# Design review of a minibinder against a Streptococcus DUF1398 protein

The starting design is a helical minibinder of 83 residues, and the calculation cannot place it with confidence on its target, a DUF1398 domain-containing protein from Streptococcus. All structures and outcomes here are computed, so the verdicts reflect predictions rather than measured affinities.

Target sequence: MFTLENINRGHEQFTGPDFPKLIAYFKELGMVENRVNIQSGLVTYRSTTGQLLEKTGYQVTGLVADKVNRDQFLASLRHHQAGQTDFPTFCQETAEAGIYQWVIDLEAMTCSYVDKTGEPVFVEIIPSVDK

Starting design: NLGDGEESEEDERRKRFYLSMFMMNFYESGKADRLKEYYRNDKEKYNAMLEKIKKYLINYLGYSEEEAQKIVNLIVSVVKRSQ

The two are predicted to dock like this:
């Protein structure tokens, strides 16, 4: 059932190395989108039937920069994905580069990093999910 | 994409993407706050949780012992700074 309780249970059960299982679990719940706004801390989940669930996540200090710096963002993303920065540091660097949200689209299997206007600055394909 | 180089590159990209998602889930699940409390109040549980994280990095994400320890050390430095 598409509820915050079940979504949070998924985060607890499939934390870390079980990310492919978490994605499959979210799809079985009927999720199509997970959106993270780092300026407000708002985390949203949307279902195939249009239900919207919200919770509070990590919020950066200050405001997201108005000017987008794509090269700065990509360097920060590379460092984070290499295990060089923790999540709060990545969020702060992301905000400084003008990235406002990121969006996991479970239908397209993409993770999009968007600026304050909603324009995608960088899009990643979510890696294949093993059985 | 069945090419040898493409498979290796895809495996590395998957590993990096999964690490970033692990870090996010660690914070969203409340485990980061729990680790901070253990640092202050229960060093046995603190050390046990760090070992669990390290084992996950090695056994499921395929990091070497040295790589996993570097990631654990990053988490430790943040916990100590944030009090």
């Amino acid at each position: 059932m598409f509820t915050l309780e079940n979504i949070n249970r998924g985060h607890e059960q499939f934390t870390g190395p079980d990310f492919p299982k978490l994605i499959a679990y979210f799809k079985e719940l009927g999720m199509v989108e997970n959106r993270v706004n780092i300026q407000s801390g708002l985390v949203t989940y949307r279902s195939t039937t249009g239900q919207l669930l919200e919770k509070t996540g990590y919020q950066v200090t200050g405001l997201v920069a108005d000017k987008v710096n794509r090269d700065q963002f990509l360097a920060s993303l590379r460092h984070h994905q290499a295990g060089q920065t923790d999540f709060p540091t990545f969020c702060q660097e992301t905000a400084e580069a003008g990235i406002y949200q990121w969006v996991i689209d479970l239908e397209a299997m993409t993770c999009s990093y968007v600026d304050k206007t909603g324009e995608p600055v960088f899009v990643e394909i979510i890696p294949s999910v093993d059985k | 994409n069945l090419g040898d180089g493409e498979e290796s590159e895809e495996d590395e990209r998957r590993k990096r993407f999964y690490l970033s998602m692990f870090m996010m889930n660690f914070y969203e699940s409340g485990k980061a706050d729990r680790l901070k409390e253990y640092y202050r109040n229960d060093k046995e549980k603190y050390n046990a949780m760090l070992e669990k994280i390290k084992k996950y990095l090695i056994n499921y994400l395929g990091y070497s012992e040295e790589e996993a320890q570097k990631i654990v050390n990053l988490i430790v430095s943040v916990v100590k700074r944030s009090q």

1. Ile71Ser replaces a hydrophobic side chain in binder helix 4 with a small polar one. Without a reliable pose, the isoleucine has no known partners. The variant ranks lower than the start and is dropped. It too is unplaced, so contacts cannot explain the loss.

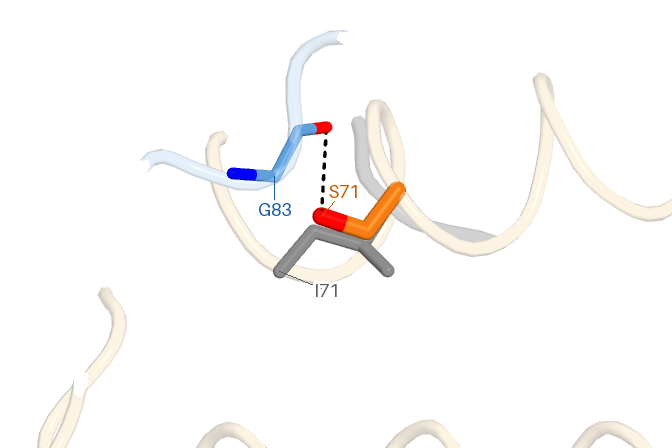
Ile71Ser near target Gly83, with the old side chain gray, the new one orange and the target's residues blue. Here and below, any dashes link polar atoms that lie close in one sampled model; the discussion ignores those that don't recur across predictions.

2. Arg13Glu reverses a charge in helix 1, at a position with no assigned contacts. The ranking hardly moves, and arginine stays. The pose remains uncertain, so this says little about which charge suits the site.

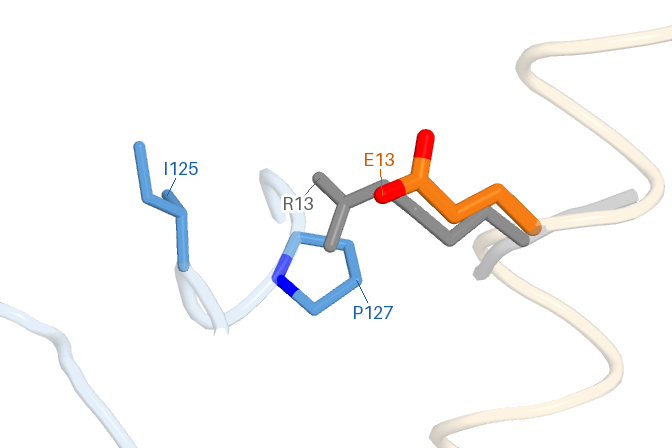
Arg13Glu with target Ile125 and Pro127.

3. Phe17Tyr adds a hydroxyl to a helix 1 ring whose partners are undefined. The calculation disfavors it, and phenylalanine is kept. Burying a hydroxyl can be costly, but there is no dependable pose to support that reading.

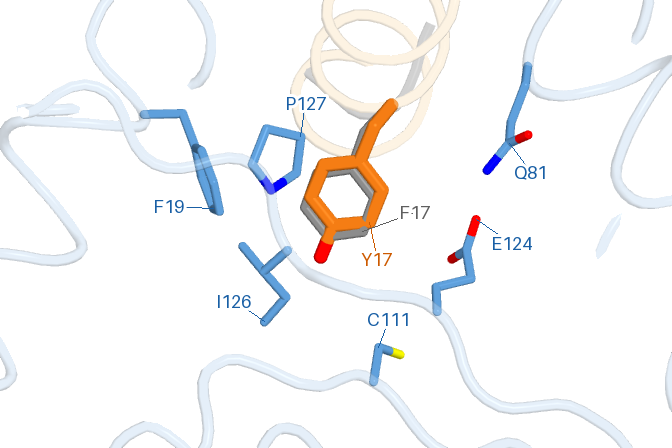
Phe17Tyr with target Phe19, Cys111, Glu124, Ile126 and Pro127.

4. Tyr18Phe removes the hydroxyl from the next ring along, also without known contacts. Predicted affinity is about the same, and tyrosine remains. The binder still has no settled position.

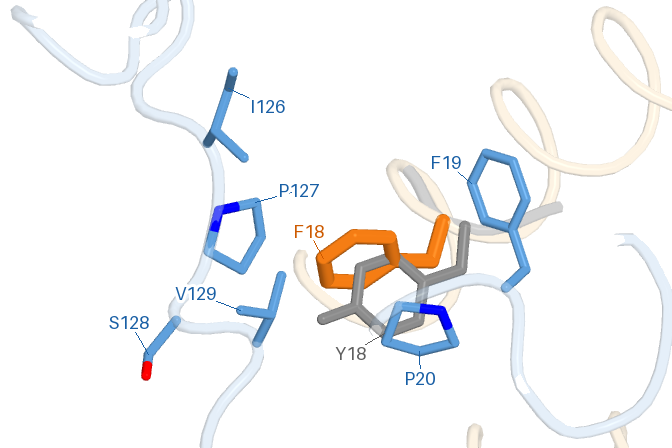
Tyr18Phe with target Phe19, Pro20 and Pro127.

5. Tyr27Leu trades another helix 1 aromatic of unknown contacts for a smaller aliphatic side chain. The result is a predicted loss, and the swap is discarded. Neither design docks reliably, which leaves the cause open.

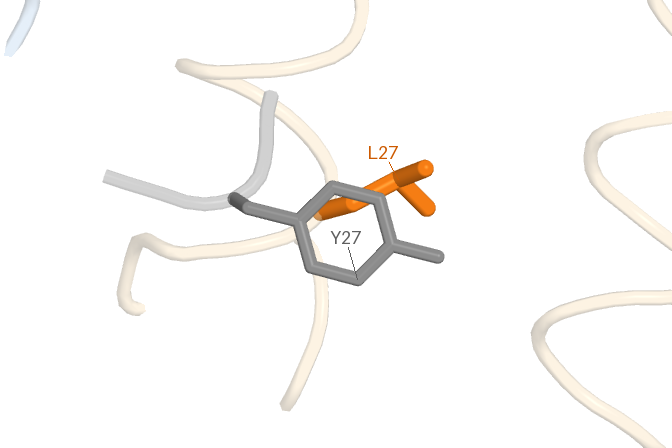
Tyr27Leu, with the old binder laid onto the new pose and no target residue near enough to draw.

6. Ile71Thr keeps the branched shape of the unplaced isoleucine while introducing a hydroxyl. It ranks lower, so the start is still the best design so far. No trustworthy pose emerges. Since serine and threonine both lose, position 71 may need a hydrophobic side chain, perhaps for the binder's own fold.

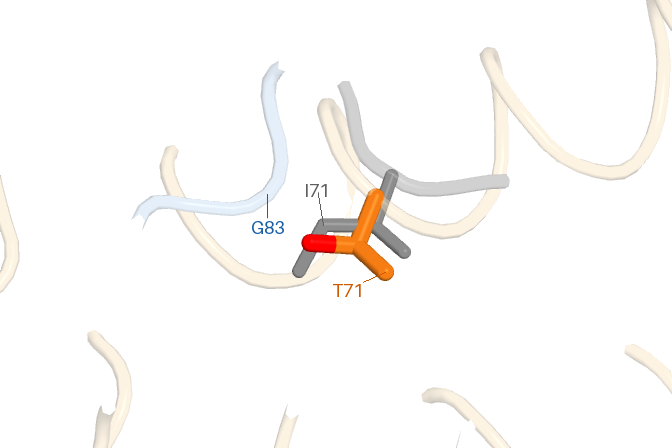
Ile71Thr near target Gly83.

7. Met24Phe puts an aromatic ring in helix 1 in place of a flexible side chain with no defined partners. Predicted affinity rises sharply, making this the best design so far. The binder now has a credible pose, with Phe24 against target Val36, Phe87 and Trp102. A broad, rigid ring probably fills this hydrophobic patch well enough to anchor the helix.

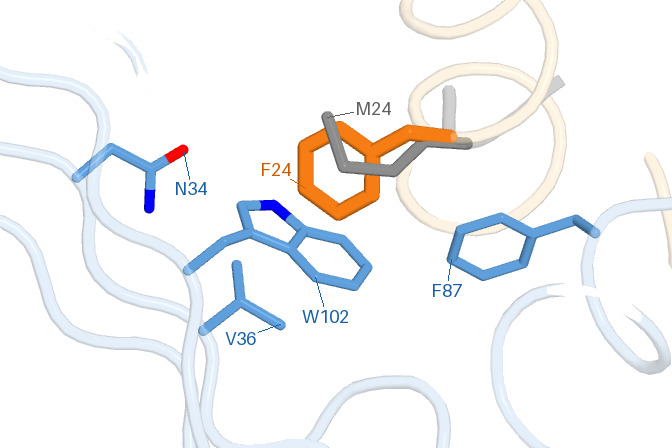
Met24Phe with target Asn34, Val36, Phe87 and Trp102.

8. Met21Ile alters a helix 1 residue that rests on target Phe19. The variant is strongly disfavored, and methionine stays. The pose becomes uncertain again. Both residues are hydrophobic, so shape is the likely issue: isoleucine branches close to the backbone and lacks methionine's flexible reach.

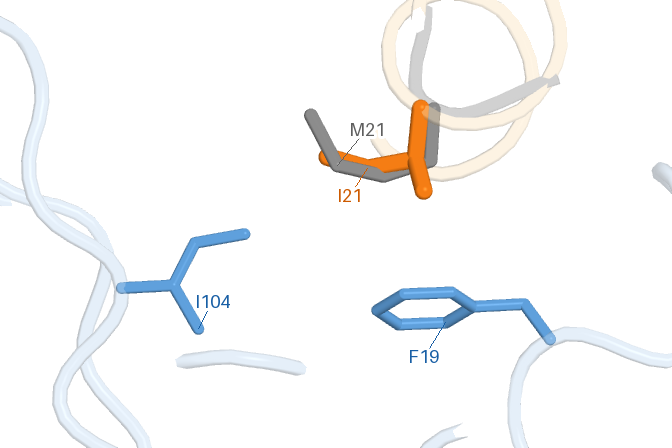
Met21Ile with target Phe19 and Ile104.

9. Phe24Leu and Arg34Val come together. The phenylalanine touches target Val36, Phe87 and Trp102, while the arginine, in helix 2, forms a salt bridge with target Glu12. A large predicted loss follows, and neither swap is kept. The binder can no longer be placed reliably. Losing the ring, the charge pair or both could be responsible.

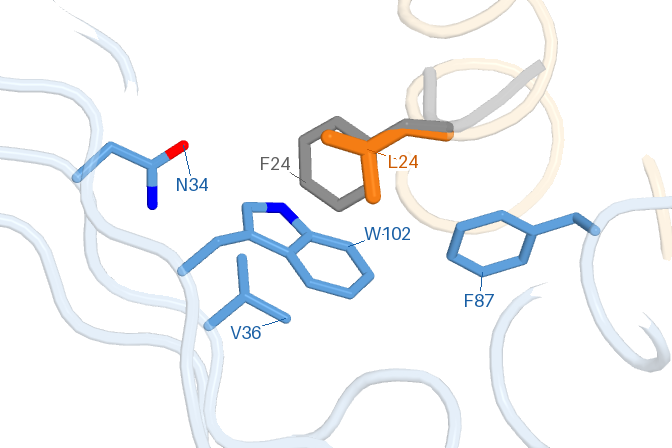
Phe24Leu with target Asn34, Val36, Phe87 and Trp102.

10. Glu28Gln is paired with Tyr60Ser. The glutamate, in helix 1, lies against target His11 and Lys55 and forms a salt bridge with the lysine; the tyrosine, in helix 3, touches target Pro17. The calculation favors the pair, and both carry forward. Gln28 keeps the same neighbors without the salt bridge, and Ser60 still meets the proline. These contacts neither explain the gain nor show which swap supplies it.

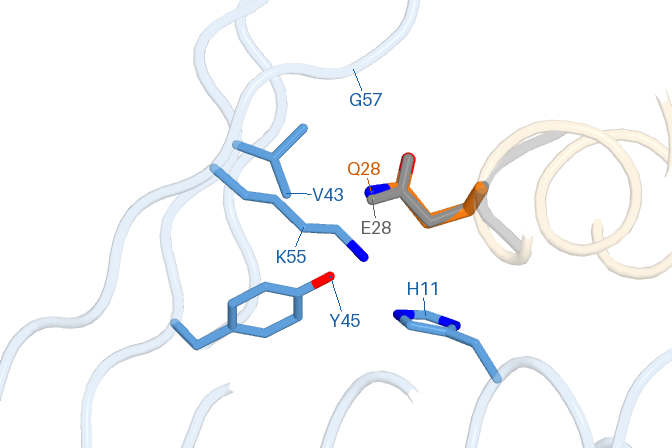
Glu28Gln with target His11, Val43, Tyr45 and Lys55.

11. Val78Ala trims a helix 4 side chain that touches target Asp86 and Pro88. The variant ranks higher and becomes the best design so far. Ala78 touches only the aspartate, while binder Tyr27 gains contact with target Tyr58. Alanine suits helices better than valine, and its small size may let the binder settle closer.

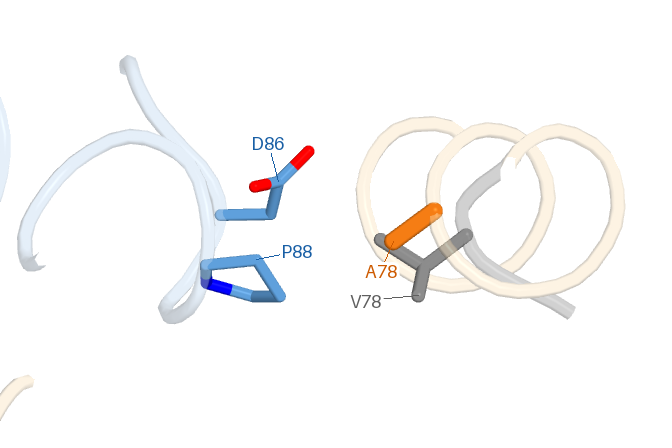
Val78Ala with target Asp86 and Pro88.

12. Lys31Tyr changes a helix 2 residue that lies against target Glu12 and hydrogen-bonds to its backbone. Predicted affinity falls, so lysine is retained. Tyrosine preserves both interactions and also reaches target Thr15, while binder Arg14 loses its hydrogen bond to the backbone of target Ser128. A positive charge beside the glutamate may be worth more than the added packing.

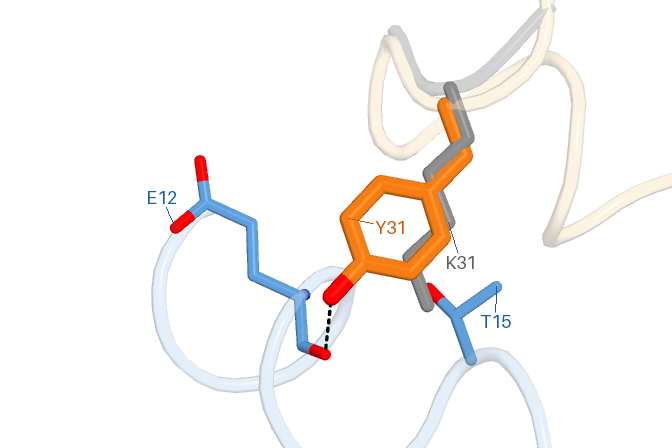
Lys31Tyr with target Glu12 and Thr15.

13. Tyr18Arg puts a charged side chain where a ring lies across target Phe19 and Pro20. It ranks far lower and is set aside. Arg18 gives up that packing for a salt bridge with target Asp18. Elsewhere, binder Tyr56 gains a hydrogen bond to the backbone of target Pro17, and binder Arg14 loses its bond to target Ser128. The new polar contacts apparently cannot replace aromatic cover over a hydrophobic surface.

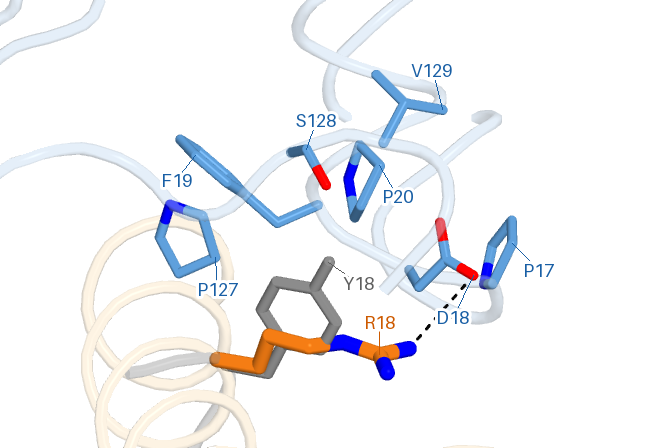
Tyr18Arg with target Asp18, Phe19 and Pro20.

14. Gln28Glu restores the original charge where glutamine touches target His11 and makes a backbone hydrogen bond to target Lys55. Predicted affinity holds about level, and glutamine stays. Glutamate regains the salt bridge, touches target Val43 and hydrogen-bonds to target Tyr45, but binder Arg14 and Tyr27 lose their links to target Ser128 and Tyr58, respectively. The tie suggests that Tyr60Ser supplies the gain in variant 10, although the background now includes Ala78.

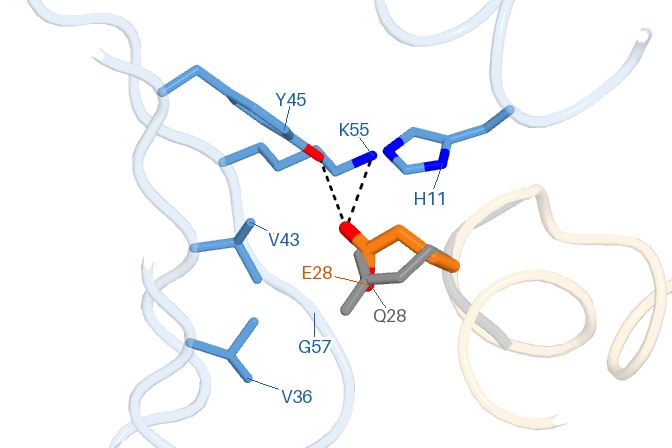
Gln28Glu with target His11, Val43, Tyr45 and Lys55.

15. Leu74Phe enlarges a helix 4 residue lying on the target loop at Gln84 and Thr85. Predicted affinity falls steeply, and leucine is kept. The ring has the same partners, and binder Tyr18 and Phe26 newly touch target Pro127 and Thr15. However, binder Arg81 loses its salt bridge to target Asp86, and binder Arg14 and Gln28 lose hydrogen bonds. The extra bulk probably shifts the binder enough to disturb distant contacts.

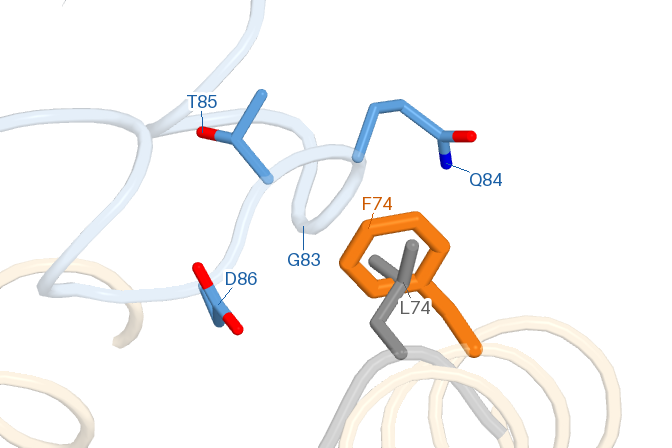
Leu74Phe with target Gly83, Gln84, Thr85 and Asp86.

16. Ser29Tyr places a large ring in helix 1 where serine touches target His11. The calculation strongly disfavors it, and serine remains. Tyrosine keeps that contact and adds hydrogen bonds to target His11 and Tyr45, so the contacts alone do not account for the result. Crowding is one possibility.

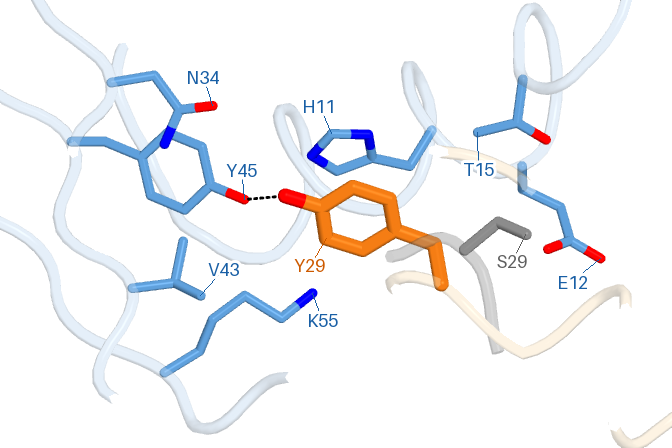
Ser29Tyr with target His11, Glu12, Thr15 and Tyr45.

17. Asn25Phe replaces a helix 1 amide, hydrogen-bonded to target His11, with a nonpolar ring. This brings a predicted gain and is carried forward. Phe25 nestles among target His11, Phe19, Leu22, Phe26 and Ile104. Binder Tyr18 and Gln28 also gain packing against target Pro127 and Tyr45, and binder Lys31 hydrogen-bonds to the backbone of target Thr15. Filling this largely hydrophobic pocket seems to outweigh the lost hydrogen bond.

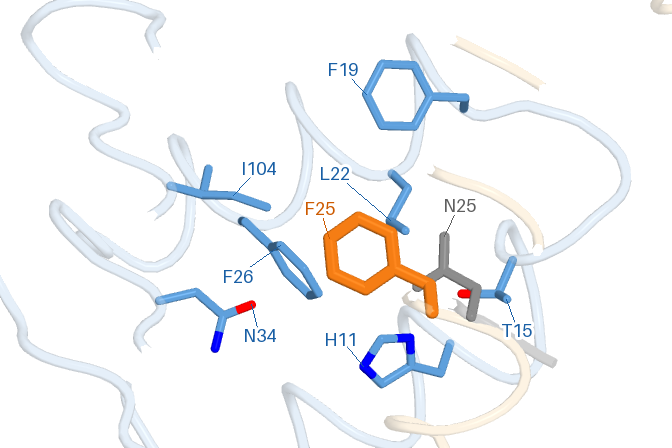
Asn25Phe with target His11, Phe19, Leu22, Phe26 and Ile104.

18. Ser29Lys puts a long, positive side chain in place of the serine beside target His11. The predicted loss is large, and the swap is dropped. Lysine still touches the histidine, but binder Gln28 loses its packing on target Tyr45, and binder Lys31 its bond to target Thr15. With tyrosine and lysine both disfavored despite their different chemistry, limited room is the likeliest explanation.

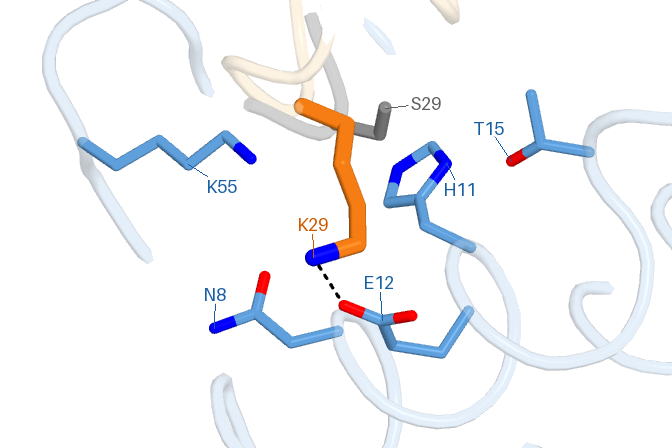
Ser29Lys with target Asn8, His11, Glu12, Thr15 and Lys55.

The best design overall is variant 17, which carries Met24Phe, Asn25Phe, Glu28Gln, Tyr60Ser and Val78Ala. It ranks far higher than the start, and its interface is predicted with confidence.

Final design: NLGDGEESEEDERRKRFYLSMFMFFFYQSGKADRLKEYYRNDKEKYNAMLEKIKKYLINSLGYSEEEAQKIVNLIVSAVKRSQ

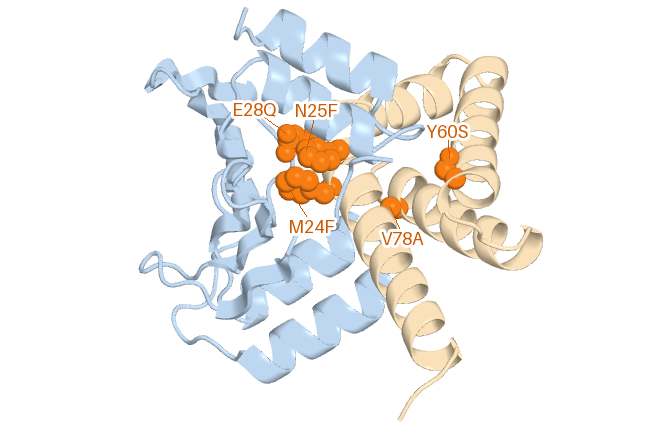
The whole final complex, with the target pale blue, the binder pale orange and the side chains that differ from the start as orange spheres.

Against this target, the predictions favor a hydrophobic, largely aromatic face on binder helix 1. Phe24 lies against target Val36, Phe87, Trp102 and Ile104, and Phe25 fills the neighboring pocket. Binder Phe17, Tyr18 and Met21 gather around target Phe19. Phenylalanine is preferred to tyrosine at 17, a ring to arginine at 18, and methionine to isoleucine at 21.

Around that core, the favored design sets binder Lys31 near the target's His11 to Thr15 stretch and pairs binder Arg34 and Arg81 with target Glu12 and Asp86, though neither arginine is tested alone. Binder position 28 accepts glutamine or glutamate. Small side chains are favored at 29 and 78, and probably at 60. The predictions argue against added bulk at 29 or 74 and, less certainly, polar residues at 71. They also disfavor trading hydrophobic packing in the core for a new salt bridge.